Q: The target is a DUF2750 domain-containing protein: MIVKCNKIISPVTKEDLGDKSLWLVKGNKYVILALDWSSKDGIEAYIQTEHYKEPRFISLNGFEFISQMIPSSWAIKIQELGDEKIITMLPASWSHDGFFEDVENQELKAIELFNKEVEQIYREESII

The starting minibinder is: SADLGKLYLRGYHRIEFARDTRKLSIRLNAPGGERERMLAEVDAFYQKKFDALYAEYQRLKAAQ

This is the structural model for those sequences.
């Protein structure tokens, strides 16, 4: 699954932030590693941004879908927090609660699962 | 229930992106002599947002 950045929109102020940032360049394409929808915050993607190998959650406001191919490793995770509904599409091995915290904390098993699934997704998109 | 760690990181990345992109614009475009003050104001504004995000995360963890 691939998106193209048509506009760089601030998720806080909702303003158009111009042609590039430290994270995104207008016109560039990005591979989606996980897709996250919330009834409160809308659609976000977990992508490797400019200059960083570690992925970040990025609002897809101002993006266009170029490829809608679903990675073979993805599962659907449905959650609720109060009135907020959350739908996440991500590698099944990432679906347990606390996985993203474990990656941020450099937990070795989490890093291994993370790297394995990132590599597989990039292969399916013919990037590597 | 929800994956509170993921929600925290999602919020953290949102604030971080907005702050860093605003700071980049200031570094490139700020009038002479105003840059340092404007960067400090952006840091103070977004620090309040980081603090609120962390407080909400801790509150939700305690309630589970």
């Amino acid at each position: 699954m691939i998106v193209k950045c048509n506009k760089i929109i601030s998720p806080v102020t909702k303003e158009d932030l111009g042609d590039k940032s430290l994270w995104l360049v207008k016109g560039n394409k990005y591979v989606i590693l996980a897709l996250d929808w919330s009834s409160k915050d809308g659609i976000e993607a977990y992508i490797q941004t400019e200059h960083y190998k570690e992925p970040r959650f990025i609002s897809l406001n101002g993006f266009e879908f170029i490829s809608q191919m679903i990675p073979s490793s993805w599962a659907i995770k449905i959650q609720e927090l109060g009135d907020e509904k959350i739908i996440t599409m991500l590698p099944a091995s990432w679906s347990h609660d606390g996985f993203f915290e474990d990656v941020e904390n450099q937990e070795l098993k989490a890093i291994e699962l993370f790297n394995k699934e990132v590599e597989q997704i990039y292969r399916e998109e013919s990037i590597i | 229930s929800a994956d509170l760690g993921k929600l925290y990181l999602r919020g953290y990345h949102r604030i971080e992106f907005a702050r860093d992109t605003r700071k980049l614009s200031i570094r490139l475009n700020a009038p002479g002599g105003e840059r340092e003050r404007m960067l400090a104001e952006v840091d103070a504004f977004y620090q309040k947002k980081f603090d609120a995000l962390y407080a909400e995360y801790q509150r939700l963890k305690a309630a589970q």

A: All structures and binding effects here are computed predictions, presumably reasonable but not measured.

Q: Is the mutant with leucine in place of binder Lys49 better, worse or the same as the start?

A: Far worse, by prediction. Lys49, on helix 2, rests against target Val12, and the mutant has no reliably modelled placement. That modest contact doesn't explain so large a loss.

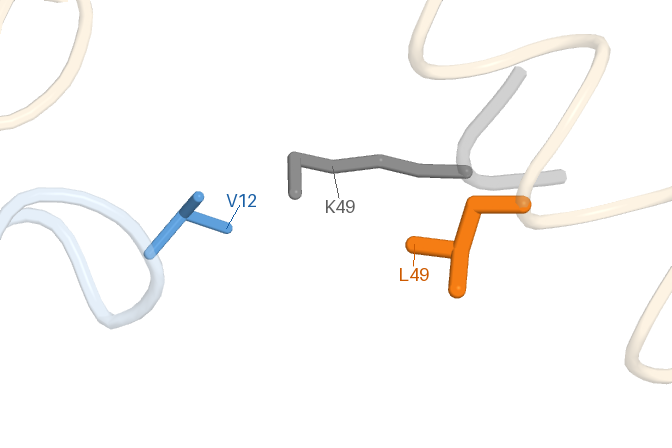
Leucine (orange) in place of Lys49 (gray), overlaid on the starting pose beside target Val12 (blue). Dashes in these pictures mark polar contacts in a single prediction; a bond that most other predictions lack is treated as absent in the text.

Q: Which way does affinity shift with histidine in place of binder Ser1, threonine in place of Ala2, lysine in place of Leu9 and tryptophan in place of Arg10?

A: Sharply downward, as modelled. On helix 1, Arg10 forms salt bridges with target Asp36, Asp41, Glu44 and Glu84, while Leu9 lies against target Phe57, Phe100 and Glu104. The mutant cannot be placed with confidence, and no single change can be blamed.

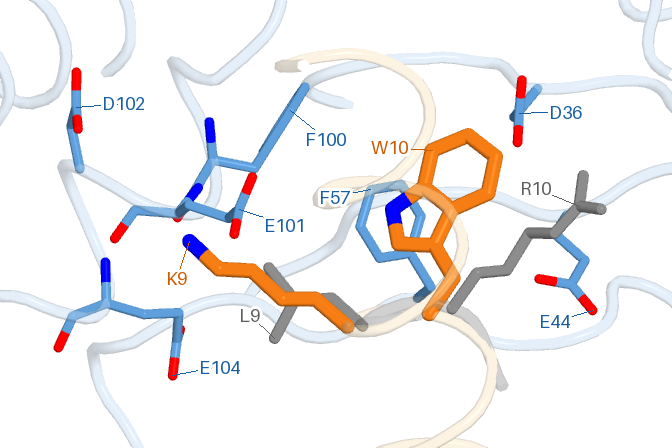
Tryptophan in place of Arg10 and lysine in place of Leu9, overlaid near target Asp36, Glu44, Phe57 and Phe100.

Q: What's the likely effect of just histidine in place of binder Arg10?

A: A large predicted loss in binding, with no dependable pose. Histidine is shorter and mostly uncharged, so it probably cannot satisfy the target's acidic cluster as arginine does.

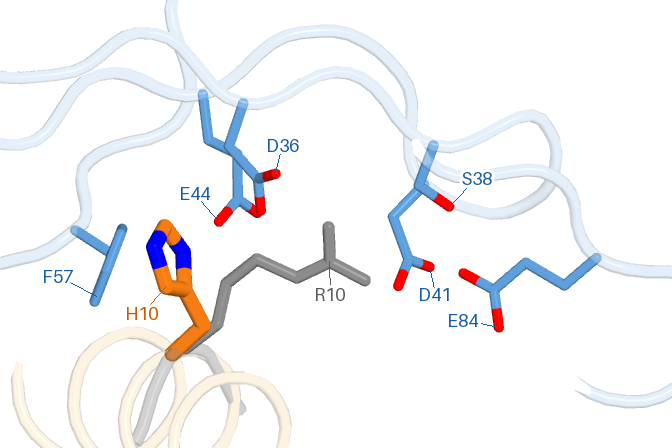
Histidine in place of Arg10, overlaid near target Asp36, Asp41, Glu44 and Glu84.

Q: How does lysine in place of binder Arg14 compare?

A: About the same in predicted binding, so the start remains the current lead. Lysine keeps the contact with target Pro11 and the salt bridges to Asp41 and Glu44, suggesting that either positive side chain serves.

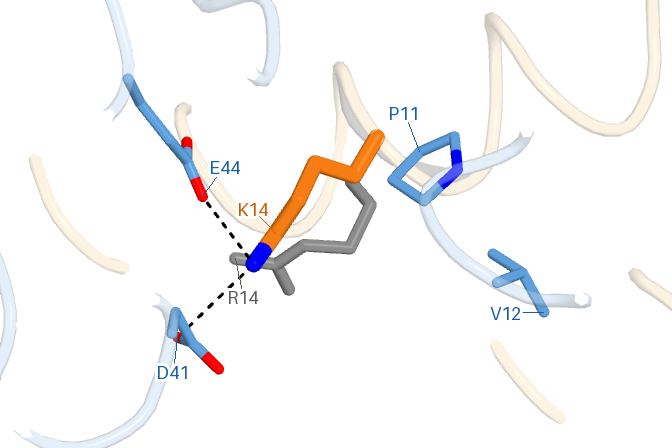
Lysine in place of Arg14, with target Pro11, Asp41 and Glu44.

Q: Where does arginine in place of binder Phe17 send affinity?

A: Steeply downward, in the prediction. Phe17 sits among target Ile8, Pro11, Trp23 and Leu24, and the mutant finds no convincing pose. Trading an aromatic ring for a charge in this greasy patch seems more than the starting design can absorb.

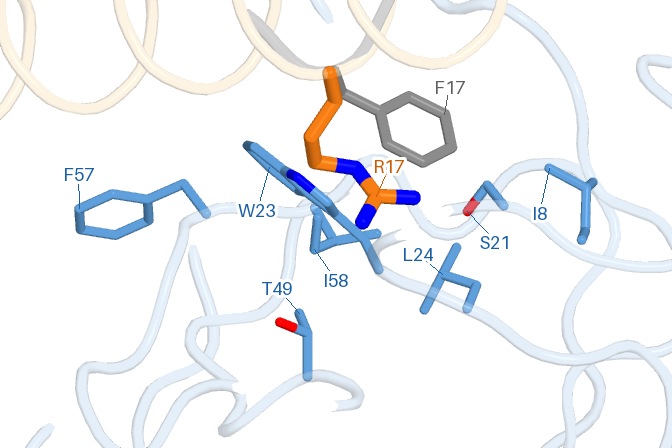
Arginine in place of Phe17, overlaid near target Ile8, Trp23 and Leu24.

Q: What should tyrosine in place of binder Lys6 do?

A: A gain in binding is predicted, and this becomes the current lead. Lys6, on helix 1, forms a salt bridge with target Asp36, hydrogen-bonds to Thr88 and touches Phe57 and Phe100. Tyrosine hydrogen-bonds to Asp36 and Thr88 and lies against both, as well as the phenylalanines. A ring with a polar tip plausibly suits this partly aromatic, partly polar site.

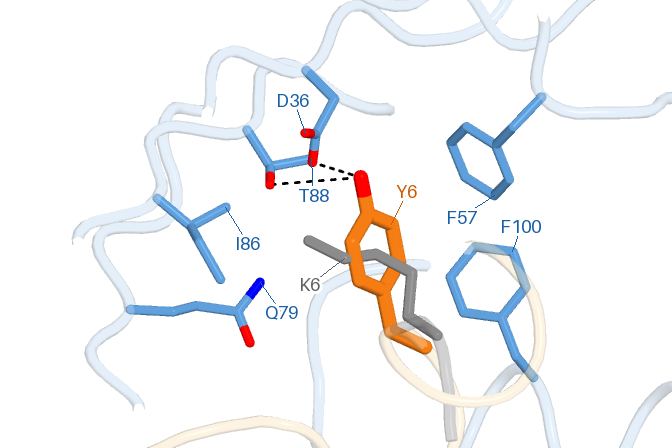
Tyrosine in place of Lys6, with target Asp36, Phe57, Thr88 and Phe100.

Q: Is the binder better, worse or the same with glycine in place of Ala2, leucine in place of Glu16, arginine in place of Phe17 and asparagine in place of Leu24?

A: About the same, as computed, so these aren't kept. Leu16 still touches target Trp23 but loses the salt bridge to Arg56. Binder Arg17 lies along target Pro11, Trp23 and Ile58 and hydrogen-bonds to the Ile9 backbone. Arginine is tolerated this time, perhaps thanks to binder Tyr6 or the accompanying changes.

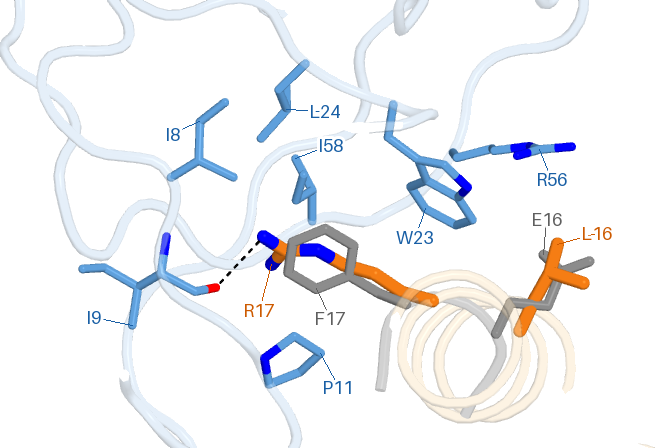
Arginine in place of Phe17 and leucine in place of Glu16, with target Ile9, Trp23 and Arg56.

Q: In which direction does histidine in place of binder Asp3 move affinity?

A: Downward; predicted affinity drops. Asp3, in the opening loop, makes a salt bridge with target Lys77 and a backbone hydrogen bond to Gln79. Histidine keeps that bond and touches Lys77, but the charge pairing is gone, which probably accounts for the drop.

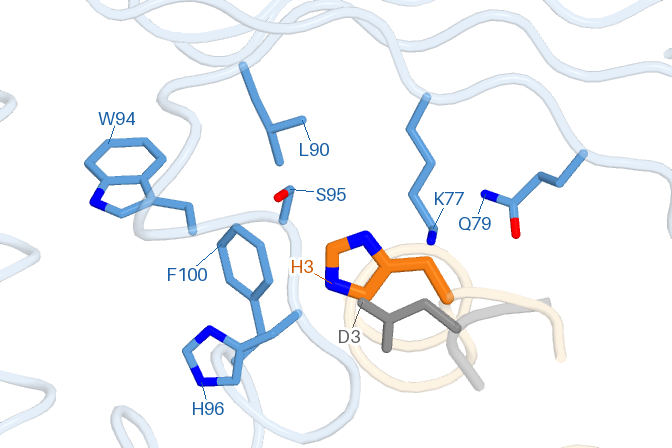
Histidine in place of Asp3, with target Lys77, Gln79 and Ser95.

Q: What's the likely effect of tyrosine in place of that same Asp3?

A: A large computed loss in binding. Tyrosine leans on target Lys77, Gln79 and Ser95 with neither the salt bridge nor the hydrogen bond, and binder Lys61 loses its pairing with target Glu101. Bulk seems a poor substitute for these polar links.

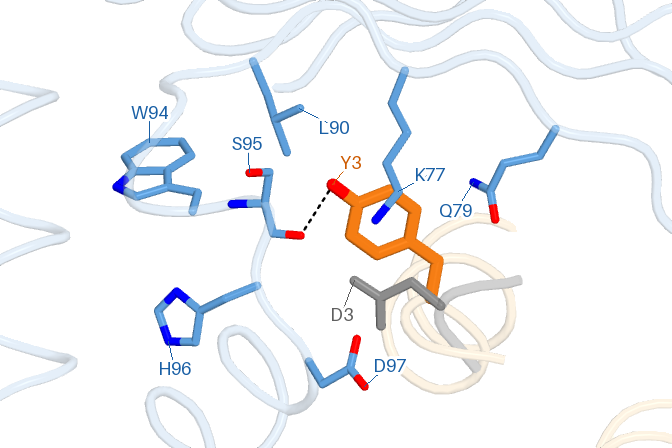
Tyrosine in place of Asp3, with target Lys77, Gln79 and Asp97.

Q: How does threonine in place of binder Ser1 compare with the current lead?

A: Much the same, by prediction, and it isn't adopted. Both residues hydrogen-bond to target Glu80 backbone to backbone, so the side chain probably matters little.

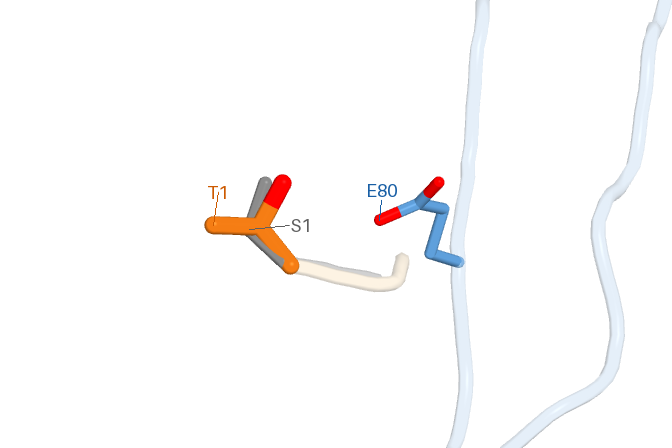
Threonine in place of Ser1, with target Glu80.

Q: Which way does affinity go with methionine in place of binder Gly5, asparagine in place of Leu7, glutamine in place of Glu16 and glutamate in place of Thr21?

A: Upward, as modelled, making this the current lead. All are on helix 1. Where Gly5 only grazes target Glu101, methionine reaches across Phe100, Glu101 and Glu104. Binder Asn7 keeps leucine's contact with target Leu81, leaves Ile86 and adds a hydrogen bond to Gln79. Binder Gln16 stays against target Trp23 without the Arg56 salt bridge.

Binder Thr21 touches target Pro11 and Leu17, whereas the longer glutamate keeps Leu17 and hydrogen-bonds to Ser21 and the backbone of Leu22 and Trp23. The added packing and bonds may both help, but no change can be credited alone.

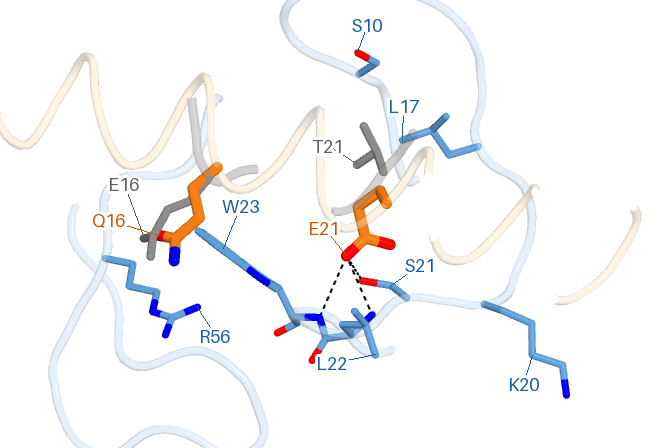
Glutamate in place of Thr21 and glutamine in place of Glu16, with target Ser21, Leu22, Trp23 and Arg56.

Q: What do you expect from leucine in place of binder Phe45?

A: No real difference in predicted binding, so the current lead stands. Phe45, on helix 2, only brushes target Val12, and leucine makes no lasting contact, as fits a peripheral position.

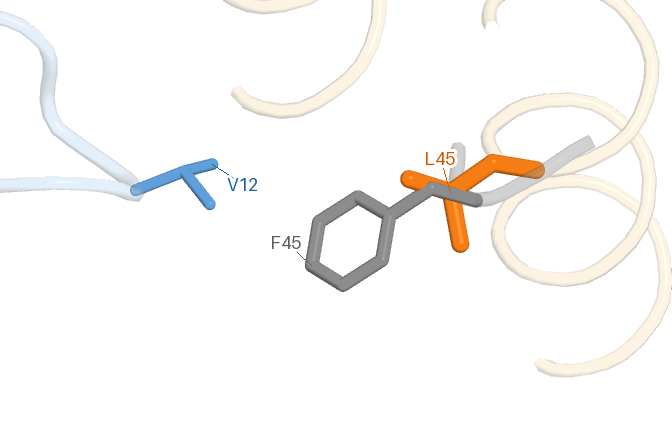
Leucine in place of Phe45, with target Val12.

Q: Is phenylalanine in place of binder Tyr6 better, worse or the same?

A: Worse, in the prediction. The ring still meets target Phe57, Thr88 and Phe100, but without the hydroxyl it loses the hydrogen bond to Asp36. That suggests the polar tip contributes, beyond the ring's packing.

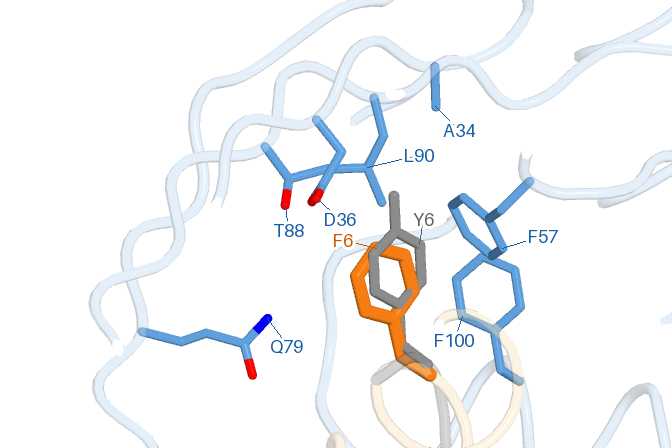
Phenylalanine in place of Tyr6, with target Asp36, Phe57 and Phe100.

Q: How does affinity shift with histidine in place of binder Asp3, proline in place of Tyr6, alanine in place of Asp20 and asparagine in place of Tyr46?

A: Far downward, as computed. The changed positions lose, respectively, the salt bridge to target Lys77, the hydrogen bond to Asp36, the hydrogen bond to Trp23 and the contact with Val12. Of tyrosine's partners, proline retains only target Phe100, and it may also strain the helix. Each change's share is unknown.

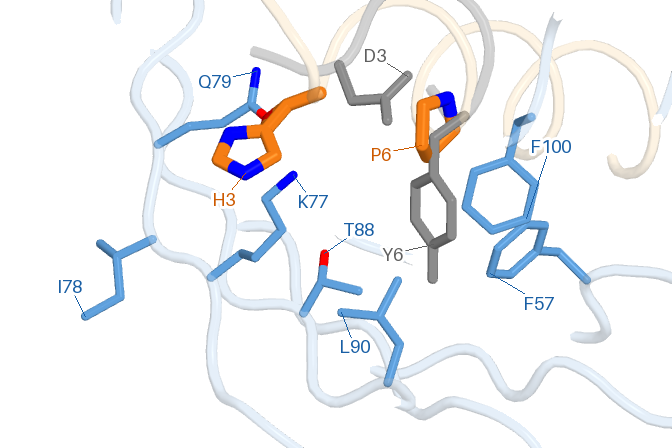
Proline in place of Tyr6 and histidine in place of Asp3, with target Phe57, Lys77, Gln79 and Phe100.

Q: What's the likely effect of threonine in place of binder Leu24?

A: Binding is expected to stay about level, and leucine is retained. Leu24 lies against target Lys20, Ser21 and Leu22, while threonine only skims Leu22. Either that packing matters little, or new hydrogen bonds compensate, from binder His13 to target Arg56 and binder Gln16 to target Tyr52.

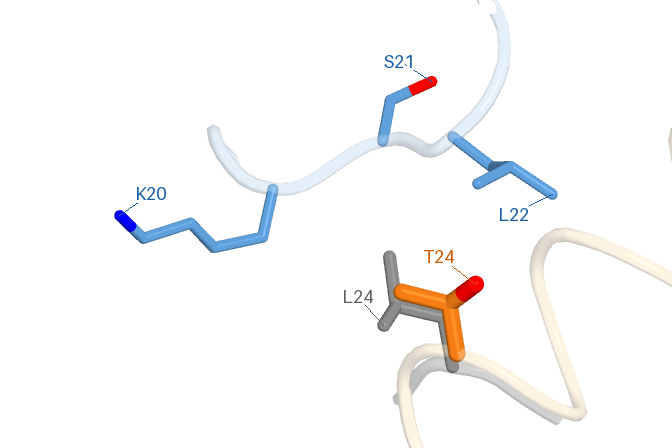
Threonine in place of Leu24, with target Lys20, Ser21 and Leu22.

Q: How does the binder compare with tyrosine in place of Met5, threonine in place of Arg10, lysine in place of Arg14 and glutamine in place of Leu28?

A: Worse than the current lead, by prediction. Tyr5 and Gln28 keep their predecessors' partners, and Lys14 keeps the salt bridges, though not a hydrogen bond to the backbone of target Pro11. Binder Thr10 still touches target Phe57 but loses the links to Ser38, Asp41, Glu44 and Glu84. That makes it the main suspect, although this mutant doesn't isolate it.

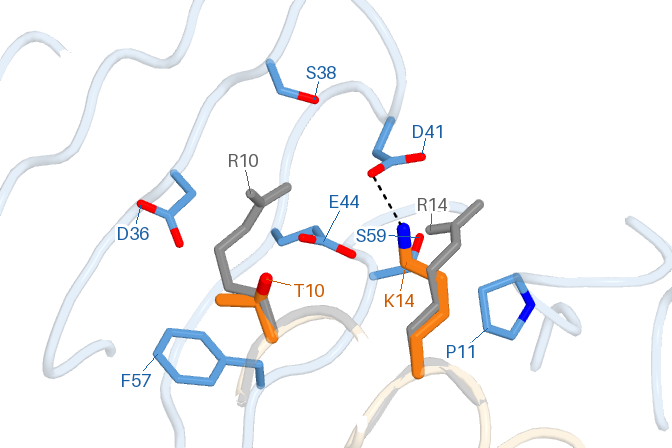
Lysine in place of Arg14 and threonine in place of Arg10, with target Pro11, Asp41, Glu44 and Phe57.

Q: Which design is best overall?

A: The one carrying Met5, Tyr6, Asn7, Gln16 and Glu21. It is predicted to bind better than the start, with a confidently modelled interface.

Its sequence is: SADLMYNYLRGYHRIQFARDERKLSIRLNAPGGERERMLAEVDAFYQKKFDALYAEYQRLKAAQ

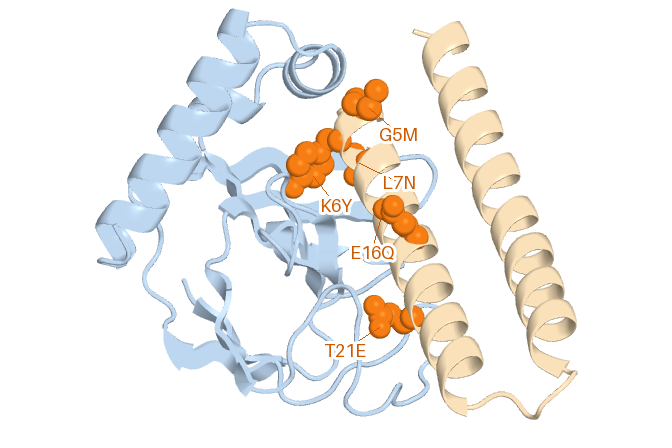
The final complex, with the target pale blue, the binder pale orange and side chains that differ from the start as orange spheres.

Q: What does this target want from a binder?

A: The predictions favor an interface carried by helix 1 and the loop before it. That means aspartate at binder position 3 for target Lys77, tyrosine at 6 for target Asp36 and its aromatic neighbours, and arginine at 10 with arginine or lysine at 14 for the acidic cluster. Phenylalanine is the safer choice at 17, beside target Trp23, since arginine is tolerated there in only one setting. Binder Met5, Asn7, Gln16 and Glu21 are favored as a group, while positions 1, 24 and 45 show some latitude.

The predictions argue against removing the charge at binder position 3 or 10, dropping the hydroxyl at 6 or, for reasons the contacts leave unclear, putting leucine in place of Lys49.